# Reading a binder's interface with a fimbrial chaperone, one mutant at a time

An arginine stands among leucines and a phenylalanine on one strand of our target, a long positive side chain in otherwise greasy company. The target is a fimbrial chaperone protein from Enterobacterales, and the binder is a 75-residue miniprotein whose first strand pairs with that strand. Every structure and outcome here is a computed prediction, and none is a laboratory measurement.

Target sequence: MHITQRGLTGALFLCLSTLCNFIVRADSGIHLNQTRVIYSGANSIQNVTIGNQGGQLYLLQSSVQLSLDNSNPAPFMVTPPLARLAANSSNVLRILRQGDTPLPEDRESLFYLSVLAIPSLPGDVSIAEQSRLSMGLRFLLKLFYRPQGLSVTPEQTYCQLQLSQNGHRVRITNPGPYFLTFSQLTLGYQVVDLERYPSMIPPMSYQDYPITQAISQAYWQLITDYGGASARCQSSLLTRREAP

Starting binder: DGEVVIELPFNLESKGKKRRYVFRLFIKPVSGKMKYRYEVYDANGELVKKRDKYKKVKSFEEILEDVFKVLKEFL

Structure prediction before any mutation:
């Protein structure tokens, strides 16, 4: 496609092809060097760097929202909330705790960092004889508020999941203070389809998974703070059928 | 769901009417590549289309090609 769709399409293709270093190998357009943000309660500021290796100027609008589907403000501020991101430049977004809303001190809380990038040059695209199209780009990253003074590290919690089975169900309980997200989960011989079933278990909470027959073992890996997979964990299960 | 969430807000003007859609992309890394699924929302925030099954792609450009094909169904 020989397009001079005048900044919008070309800029958006470049932007989108380099959205995240772990996703895209080419260094062009807008990118973030991380897929999640850990905000330590020991720190007053958490930085996130956004780069623009393309030729398009963007306007950035940044904030922290309560959840993926709830854009109401979380008790965090991003500075600058509105900024220019010039061609071949980078910008540091600074996240600060704001307001007096108490957060749990015994467990992580989950929020979302929103970074909306809007191309600043005219970029309307005619996609049909009577139609025009414009497109924006918004990154939404998990932001974990991690209180100071937790007695265990995330790594120490990875293999501490508690599994119990009852009927055609396995309950996996996360007793620790961190959100834990599976990169892989196998119950007995069945690999769980994490595209269909939830992959994240909140702190001090549980998630149920269906099984077709009783199982005696489970295996899993979790997503680390840096986005990789943890070492493999395993558990043996004793069922009520086997116990009485 | 997904390791990275990317929203693509679109403003579409056709026959004097303005419509807004948001594609929400759920993206995961896969061995040097990526996979994604999507949801499409209208201006009222109502889900109007989705594909729950992840599709492996070589690049984000392939995702955009799919997105534009889907968007044309709303013309």
């Amino acid at each position: 496609m020989h397009i001079t769709q005048r900044g919008l399409t070309g800029a958006l293709f470049l932007c989108l092809s380099t959205l995240c270093n772990f996703i895209v190998r080419a260094d062009s357009g807008i990118h973030l060097n991380q897929t999640r943000v850990i905000y330590s309660g020991a720190n007053s500021i958490q930085n996130v760097t956004i780069g623009n290796q393309g030729g398009q100027l963007y306007l950035l609008q940044s904030s922290v929202q309560l959840s993926l589907d709830n854009s109401n403000p979380a008790p965090f501020m991003v500075t600058p909330p509105l900024a220019r991101l010039a061609a071949n430049s980078s910008n540091v977004l600074r996240i600060l705790r704001q307001g007096d809303t108490p957060l749990p001190e015994d467990r992580e809380s989950l929020f979302y960092l929103s970074v909306l990038a809007i191309p600043s040059l005219p970029g309307d695209v005619s996609i049909a004889e009577q139609s025009r199209l414009s497109m924006g780009l918004r990154f939404l990253l998990k932001l974990f508020y991690r209180p100071q003074g937790l007695s265990v590290t995330p790594e120490q919690t990875y293999c501490q999941l508690q599994l119990s089975q009852n009927g055609h169900r396995v309950r996996i309980t996360n007793p620790g203070p961190y959100f834990l997200t599976f990169s892989q989960l196998t119950l007995g011989y069945q690999v769980v389809d994490l595209e269909r079933y939830p992959s994240m278990i909140p702190p001090m909470s549980y998630q149920d998974y269906p099984i077709t027959q009783a199982i005696s073992q489970a295996y899993w890996q979790l997503i680390t703070d840096y986005g990789g997979a943890s070492a493999r964990c395993q558990s043996s299960l004793l069922t009520r059928r086997e116990a009485p | 769901d997904g390791e990275v969430v990317i929203e693509l807000p679109f403003n579409l003007e056709s026959k004097g009417k303005k419509r807004r859609y948001v594609f929400r992309l759920f993206i995961k890394p896969v061995s040097g590549k990526m996979k994604y699924r999507y949801e499409v929302y209208d201006a009222n925030g109502e889900l109007v289309k989705k594909r729950d099954k992840y599709k492996k792609v070589k690049s984000f450009e392939e995702i955009l090609e799919d997105v534009f094909k889907v968007l044309k169904e709303f013309l």

Substitutions are always in the binder. Each mutant is made from, and compared with, the incumbent, meaning the best design so far. Only a mutant that outranks it passes its substitutions on.

## 1. p.Lys15Thr

The binder is changed by p.Lys15Thr, with no net effect on predicted binding. Lys15, in the loop after the first strand, makes a backbone hydrogen bond with target Gln130, which threonine only grazes. Binder Glu3 also loses its hydrogen bond to target Thr35. Both bonds appear dispensable, and the starting design remains the incumbent.

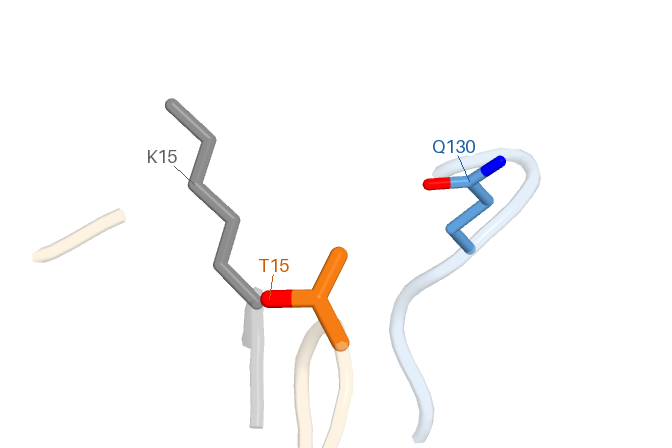
The p.Lys15Thr substitution beside target Gln130, with the old side chain gray, the new one orange and the target blue. Only one of the repeated predictions is pictured each time, with dashes for its possible hydrogen bonds; some don't hold up in repeat predictions, and the text doesn't count them.

## 2. p.Leu8Gln, p.Met34Arg, p.Phe60Tyr

All told, the variant with p.Leu8Gln, p.Met34Arg and p.Phe60Tyr is predicted to bind far more weakly. No reliable complex emerges. Leu8, on the first strand, normally rests against target Met135 and Leu137, a hydrophobic surface that should suit polar glutamine poorly. Met34 and Phe60 have no steady target contact, but replacing them could disturb the binder's fold, so the blame remains unassigned.

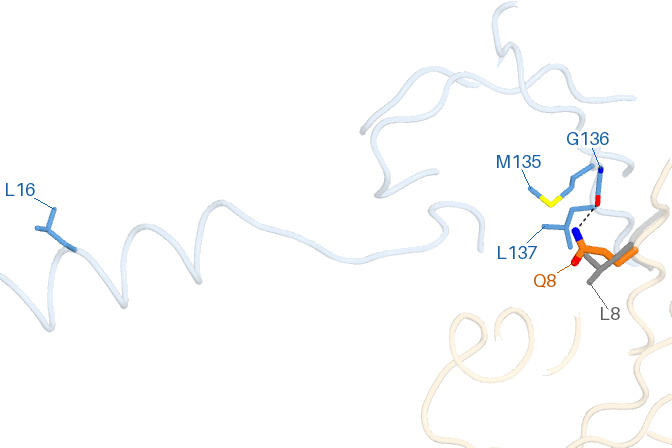
The p.Leu8Gln substitution with target Met135, Gly136 and Leu137.

## 3. p.Asp1Glu, p.Asn11Gln, p.Lys35Gln

The binder with p.Asp1Glu, p.Asn11Gln and p.Lys35Gln is a weaker predicted hit than the incumbent. Residue 1 merely brushes the target before and after, and Gln11 keeps the backbone bond to target Ser134. On the third strand, Lys35 trades its salt bridge with target Glu195 for glutamine's neutral hydrogen bond and packing. The lost charge pairing is a plausible cause, though it is not isolated.

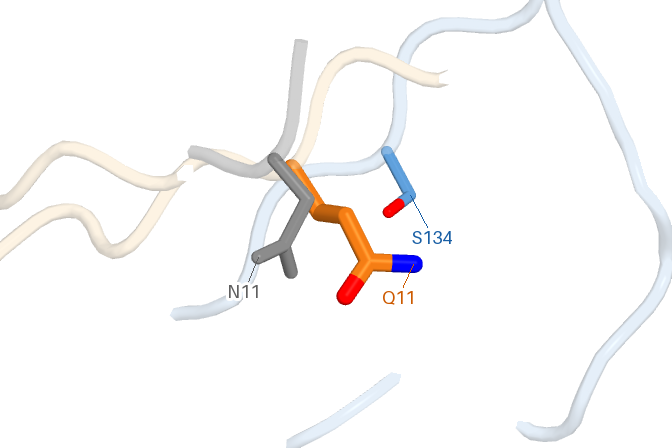
The p.Asn11Gln substitution beside target Ser134.

## 4. p.Glu3Asp, p.Glu7Leu, p.Arg24Lys

With p.Glu3Asp, p.Glu7Leu and p.Arg24Lys, the modelled interaction suffers badly. The binder finds no convincing placement. In the incumbent, Glu3, Glu7 and Arg24 form salt bridges with target Arg36, Arg138 and Asp69, respectively. Aspartate and lysine keep their charges but alter reach, while leucine removes the charge facing Arg138 altogether. Any of these could contribute.

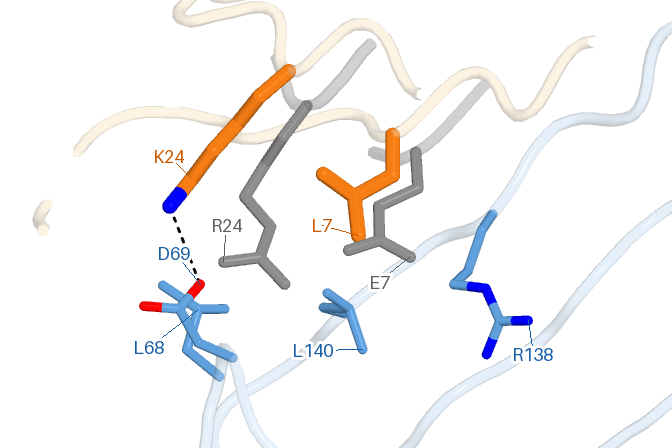
The p.Glu7Leu and p.Arg24Lys substitutions with target Leu68, Asp69, Arg138 and Leu140.

## 5. p.Asn11Leu, p.Lys35Arg

With p.Asn11Leu and p.Lys35Arg, predicted binding goes up. Leu11 retains the backbone bond to target Ser134, and Arg35 retains the salt bridge to target Glu195. Binder Glu3 and Lys15 actually lose hydrogen bonds, so the contacts do not explain the gain. This mutant becomes the incumbent.

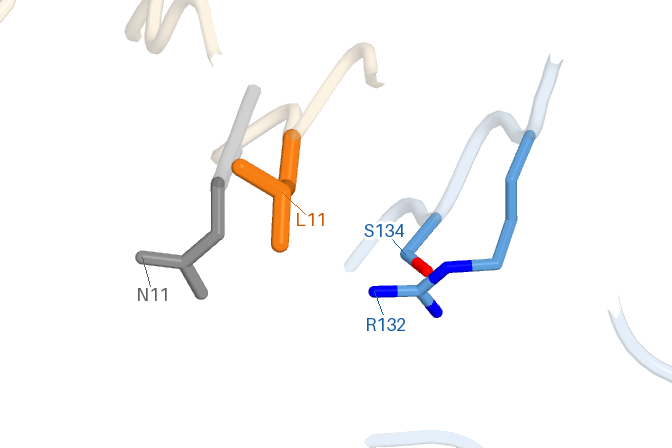
The p.Asn11Leu substitution with target Arg132 and Ser134.

## 6. p.Arg35Lys, p.Tyr54Ser

For p.Arg35Lys with p.Tyr54Ser, the computed binding verdict is neutral. Lysine still pairs with target Glu195, and loop residue 54 exchanges ring packing against that glutamate for a serine hydrogen bond. This corner seems to accept either positive residue at 35, at least in this combination. The incumbent stays.

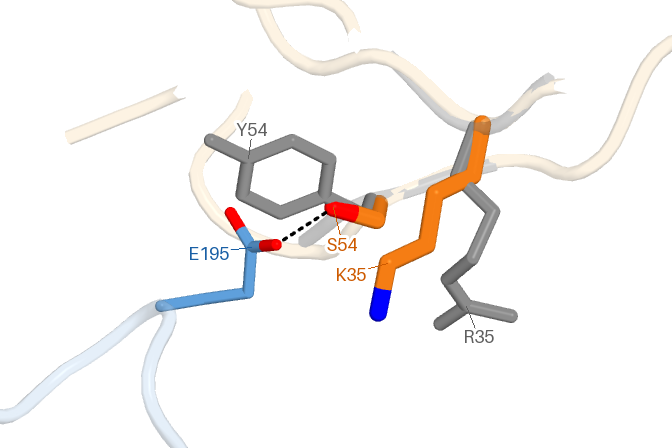
The p.Tyr54Ser and p.Arg35Lys substitutions around target Glu195.

## 7. p.Glu7Lys, p.Leu11Asn, p.Phe68Lys

The binder is changed by p.Glu7Lys, p.Leu11Asn and p.Phe68Lys, and severe impairment of predicted binding follows. No dependable pose remains. Lys7 would put a positive charge opposite target Arg138, while Lys68 removes the helix's aromatic contact with target Leu133. Asn11 simply restores the starting residue, making the two lysines the likelier suspects.

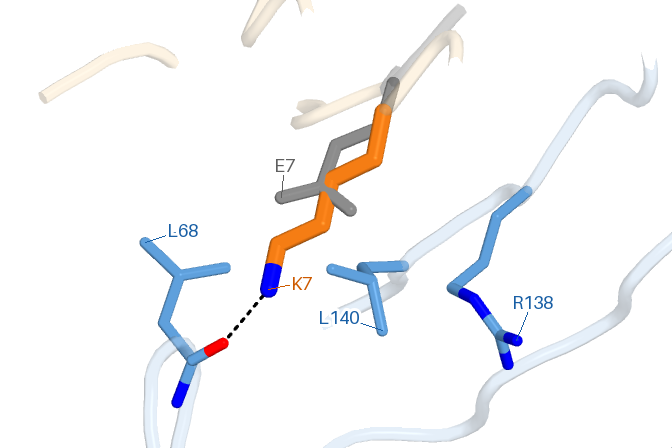
The p.Glu7Lys substitution with target Leu68, Arg138 and Leu140.

## 8. p.Leu11Gln, p.Ser14Tyr

All told, the variant with p.Leu11Gln and p.Ser14Tyr is expected to bind about as well as the incumbent. Gln11 keeps the bond to target Ser134, which needs only main-chain atoms. At the strand's end, Tyr14 leans on target Ser131 where serine made a hydrogen bond, and binder Leu12 and Phe68 gain packing against target Ile127. Added contacts need not mean a better design, and neither substitution is kept.

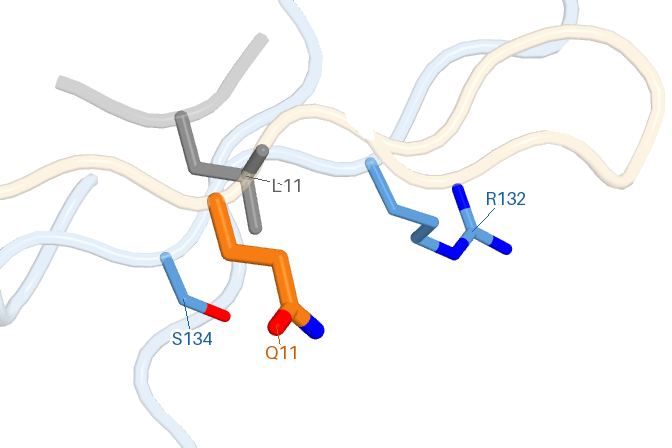
The p.Leu11Gln substitution with target Arg132 and Ser134.

## 9. p.Glu3Met, p.Glu13His, p.Lys28Trp

The binder with p.Glu3Met, p.Glu13His and p.Lys28Trp is a comparable predicted hit to the incumbent. The pose shifts, and Met3 and binder Val4 lose touch with target Thr35. His13 gives up a salt bridge with target Arg132 but keeps the backbone bond. On the second strand, Trp28 settles against target Leu194 and Glu195, which lysine only skimmed. Gains may offset losses, and the incumbent stays.

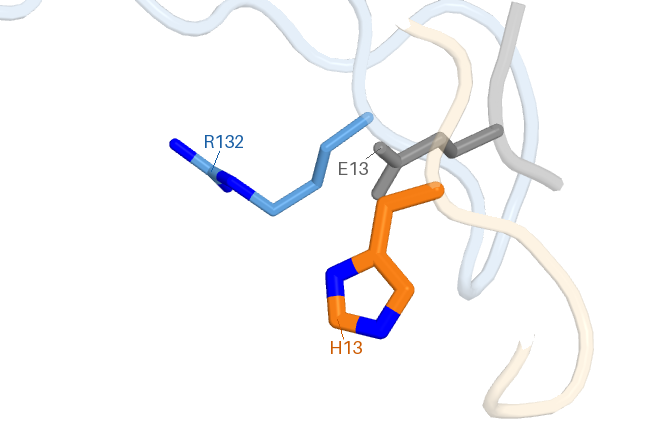
The p.Glu13His substitution beside target Arg132.

## 10. p.Phe68Val

With p.Phe68Val alone, the predicted interaction suffers. Phenylalanine reaches from the helix to target Leu133, whereas the shorter valine only just meets target Ile127. The pose shifts, and new packing by binder Leu12 and Leu75 does not compensate. Valine may lack the reach this position needs.

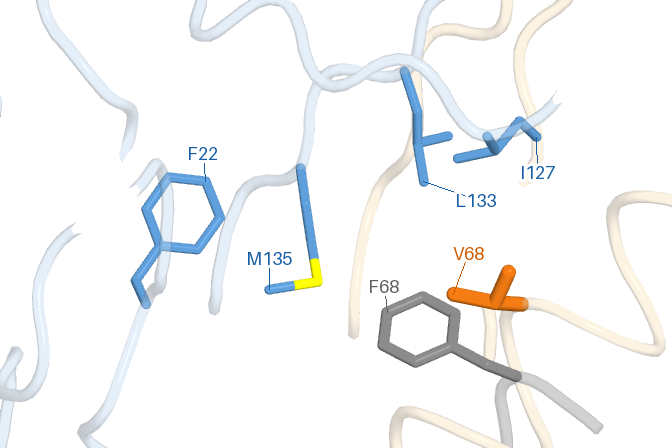
The p.Phe68Val substitution with target Phe22, Ile127, Leu133 and Met135.

## 11. p.Phe10Leu, p.Arg24Val, p.Phe26Met

With p.Phe10Leu, p.Arg24Val and p.Phe26Met, predicted binding goes down. Leu10 preserves packing against target Leu133 and Met135. On the second strand, Val24 cannot form arginine's salt bridge with target Asp69, and Met26 loses a faint contact with target Leu68. The missing bridge is the most visible cost, although the other substitutions may share responsibility.

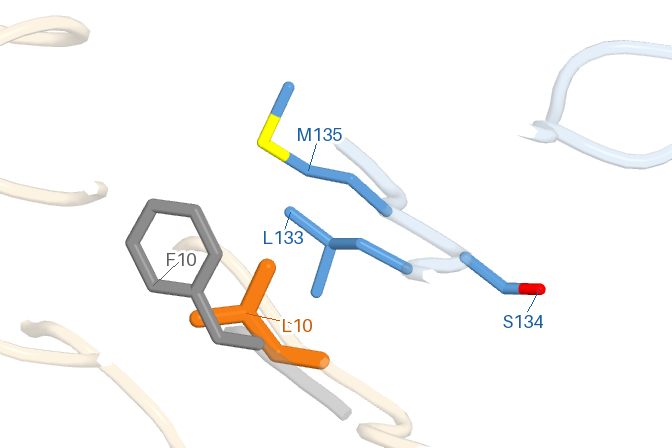
The p.Phe10Leu substitution with target Leu133, Ser134 and Met135.

## 12. p.Glu7Lys

For p.Glu7Lys alone, the computed binding verdict is strongly unfavorable. The complex can no longer be modelled with confidence. Glu7 pairs with target Arg138 through both backbone and side chain, and also lies against target Leu140. Lysine presumably turns attraction into repulsion in the middle of the paired strands. This substitution would suffice to explain mutant 7, which therefore says little about Lys68.

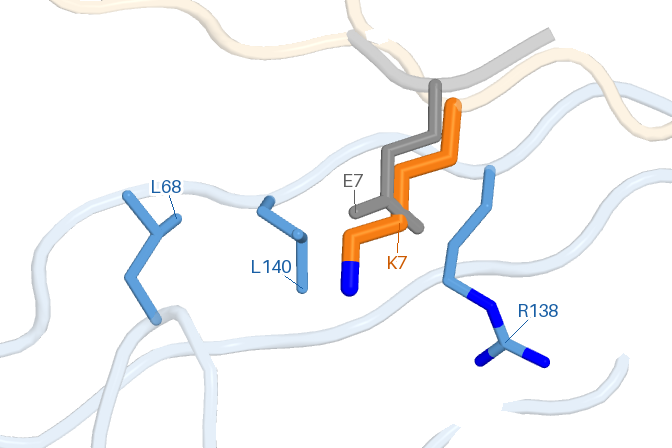
The lone p.Glu7Lys substitution with target Leu68, Arg138 and Leu140.

## 13. p.Val5Ile, p.Phe10Ile, p.Glu61Ser

The binder is changed by p.Val5Ile, p.Phe10Ile and p.Glu61Ser, and enhancement of predicted binding follows. Ile5 keeps valine's contacts with target Leu68 and Leu140, Ile10 still covers target Leu133 and Met135, and helix position 61 stays clear of the target. Nearby, binder Leu12 gains packing with target Ile127, and binder Phe68 with target Met135. Isoleucine favors strands and may fit more neatly at 10, but no single substitution can take the credit. All three enter the new incumbent.

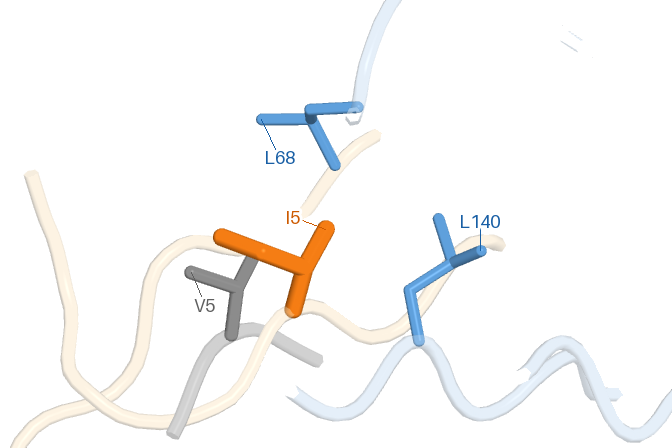
The p.Val5Ile substitution with target Leu68 and Leu140.

## 14. p.Ile10Phe, p.Leu11Asn, p.Phe68Lys

All told, the variant with p.Ile10Phe, p.Leu11Asn and p.Phe68Lys is predicted to bind far more weakly. Phe10 holds target Leu133 but loses Met135, and Asn11 loses the backbone bond to target Ser134. Lys68 keeps only Ile127 of phenylalanine's target partners, dropping Leu133 and Met135. Strand pairing and hydrophobic cover loosen together, which probably accounts for the fall.

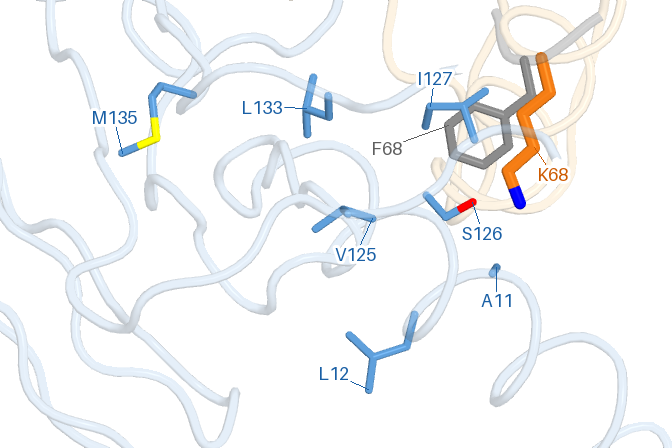
The p.Phe68Lys substitution near target Ile127, Leu133 and Met135.

## 15. p.Gly2Ala, p.Ile5Val, p.Leu11Asn

The binder with p.Gly2Ala, p.Ile5Val and p.Leu11Asn is a stronger predicted hit than the incumbent. Ala2 lightly touches target Lys142, Val5 keeps isoleucine's contacts, and Asn11 adds a hydrogen bond to target Ser134 alongside the backbone one. Binder Asp1, Val4 and Lys15 gain contacts with target Ser199, Leu141 and Gln130, respectively, suggesting a strand better seated at both ends. This becomes the incumbent, so the earlier gains do not depend on keeping Ile5 or Leu11.

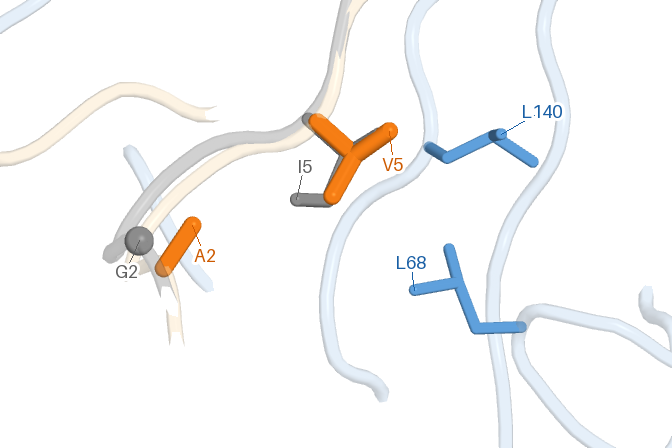
The p.Ile5Val and p.Gly2Ala substitutions, with target Leu68 and Leu140.

## 16. p.Ile6Arg, p.Leu12Met, p.Phe68Met

With p.Ile6Arg, p.Leu12Met and p.Phe68Met, the modelled interaction suffers. Arg6 still lies against target Leu137 and Phe139, but brings a charge to that hydrophobic patch. Met12 makes only glancing contact, as leucine did. Met68 keeps target Ile127 and Leu133 while losing Met135 and the target's own Leu8 and Leu12. The pose shifts, and binder Asp1, Val4 and Asn11 lose their recent gains. Arg6 is a reasonable suspect, though untested alone.

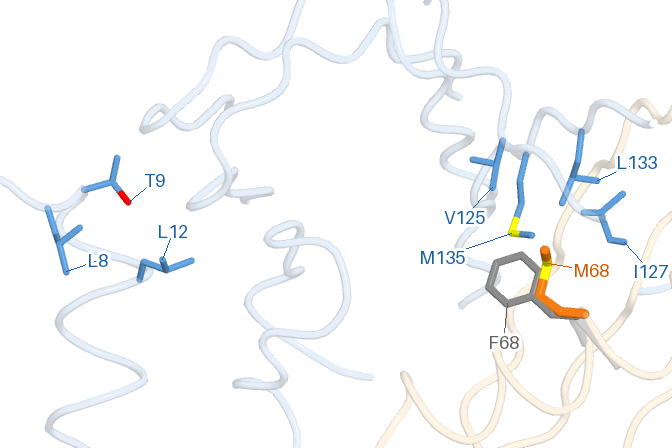
The p.Phe68Met substitution with target Leu8, Leu12, Ile127, Leu133 and Met135.

## 17. p.Arg24Val, p.Gly32Ile, p.Lys72Leu

With p.Arg24Val, p.Gly32Ile and p.Lys72Leu, predicted binding goes down sharply. Val24 forfeits the salt bridge to target Asp69 and a hydrogen bond to the backbone of target Leu68. Ile32 has no steady target contact but may strain its loop. On the helix, residue 72 leaves target Gln5 and Ile127 for Thr9, and the shifted pose pulls binder Phe68 and Leu71 off target Leu133. Both mutants carrying Val24 fare worse, which implicates it without isolating it.

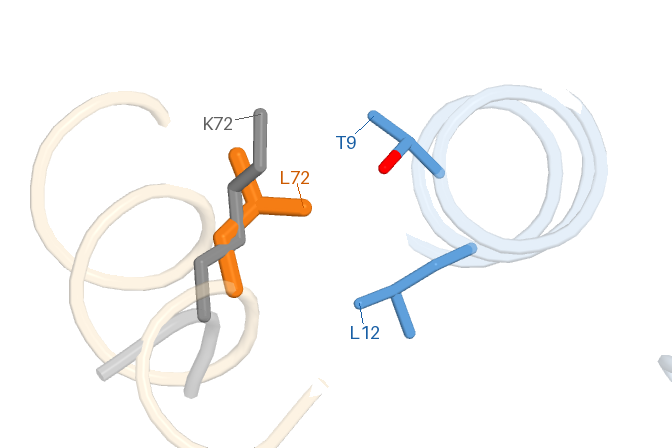
The p.Lys72Leu substitution near target Thr9 and Leu12, with the old binder laid onto the new pose.

## 18. p.Phe68Lys

For p.Phe68Lys alone, the computed binding verdict is favorable. Lysine sheds most of phenylalanine's packing but keeps target Ile127, presumably through its long hydrocarbon stem. Binder Ser61 gains a hydrogen bond to target Asp27, while binder Asn11 loses its extra bond to target Ser134. These contacts do not fully explain the gain, but the mutant becomes the incumbent.

Compare mutant 14, which also carries Lys68 but differs at positions 2, 5 and 10. Perhaps Ile10 keeps target Met135 covered where Phe10 does not. Whatever the cause, a substitution's effect can depend on the rest of the sequence.

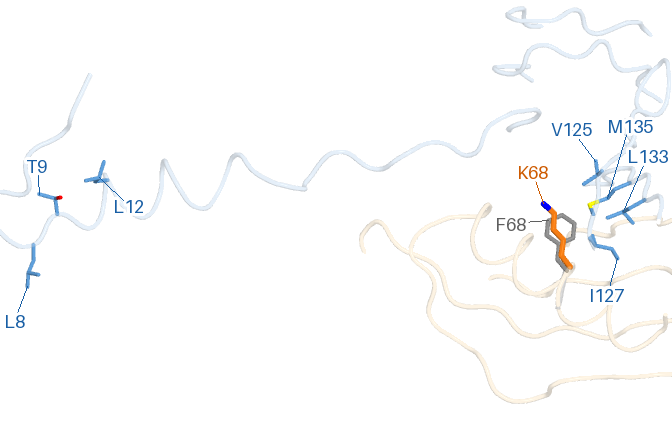
The lone p.Phe68Lys substitution near target Val125, Ile127, Leu133 and Met135.

## What the target wants

Mutant 18 is the best design overall, with a confidently modelled interface and far better predicted binding than the start. It carries p.Gly2Ala, p.Phe10Ile, p.Lys35Arg, p.Glu61Ser and p.Phe68Lys.

Final binder: DAEVVIELPINLESKGKKRRYVFRLFIKPVSGKMRYRYEVYDANGELVKKRDKYKKVKSFSEILEDVKKVLKEFL

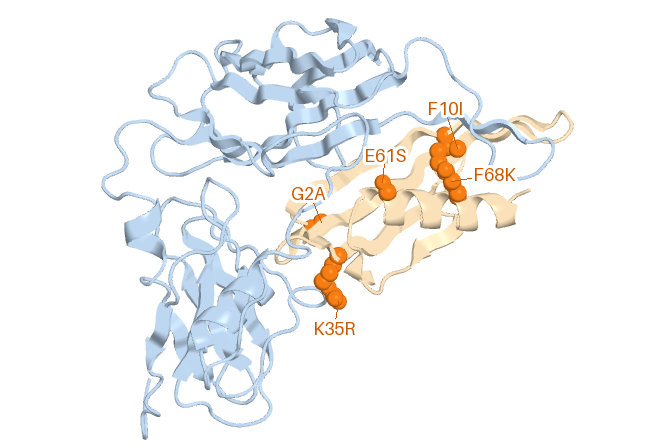
The final complex, with the target pale blue, the binder pale orange and side chains that differ from the start as orange spheres.

The predictions favor a binder whose first strand pairs, through the backbone at 5, 7, 9, 11 and 13, with the target strand from Leu140 back to Arg132. They favor hydrophobic side chains at binder 5, 6, 8 and 10, facing target Leu140, Phe139, Leu137 and Met135. Position 11 accepts varied side chains.

The clearest preference is for glutamate at binder 7, opposite target Arg138. Less directly, the predictions favor arginine at 24 for target Asp69 and a positive residue at 35 for target Glu195. On the helix, they favor Leu71 against target Leu133 and long side chains at 68 and 72 against target Ile127, with Lys68 succeeding only in the final background.

Above all, the predictions argue against a positive charge at 7. They also discourage valine at 68 and, on evidence from combined substitutions, valine at 24 and polar or charged residues at 6 and 8.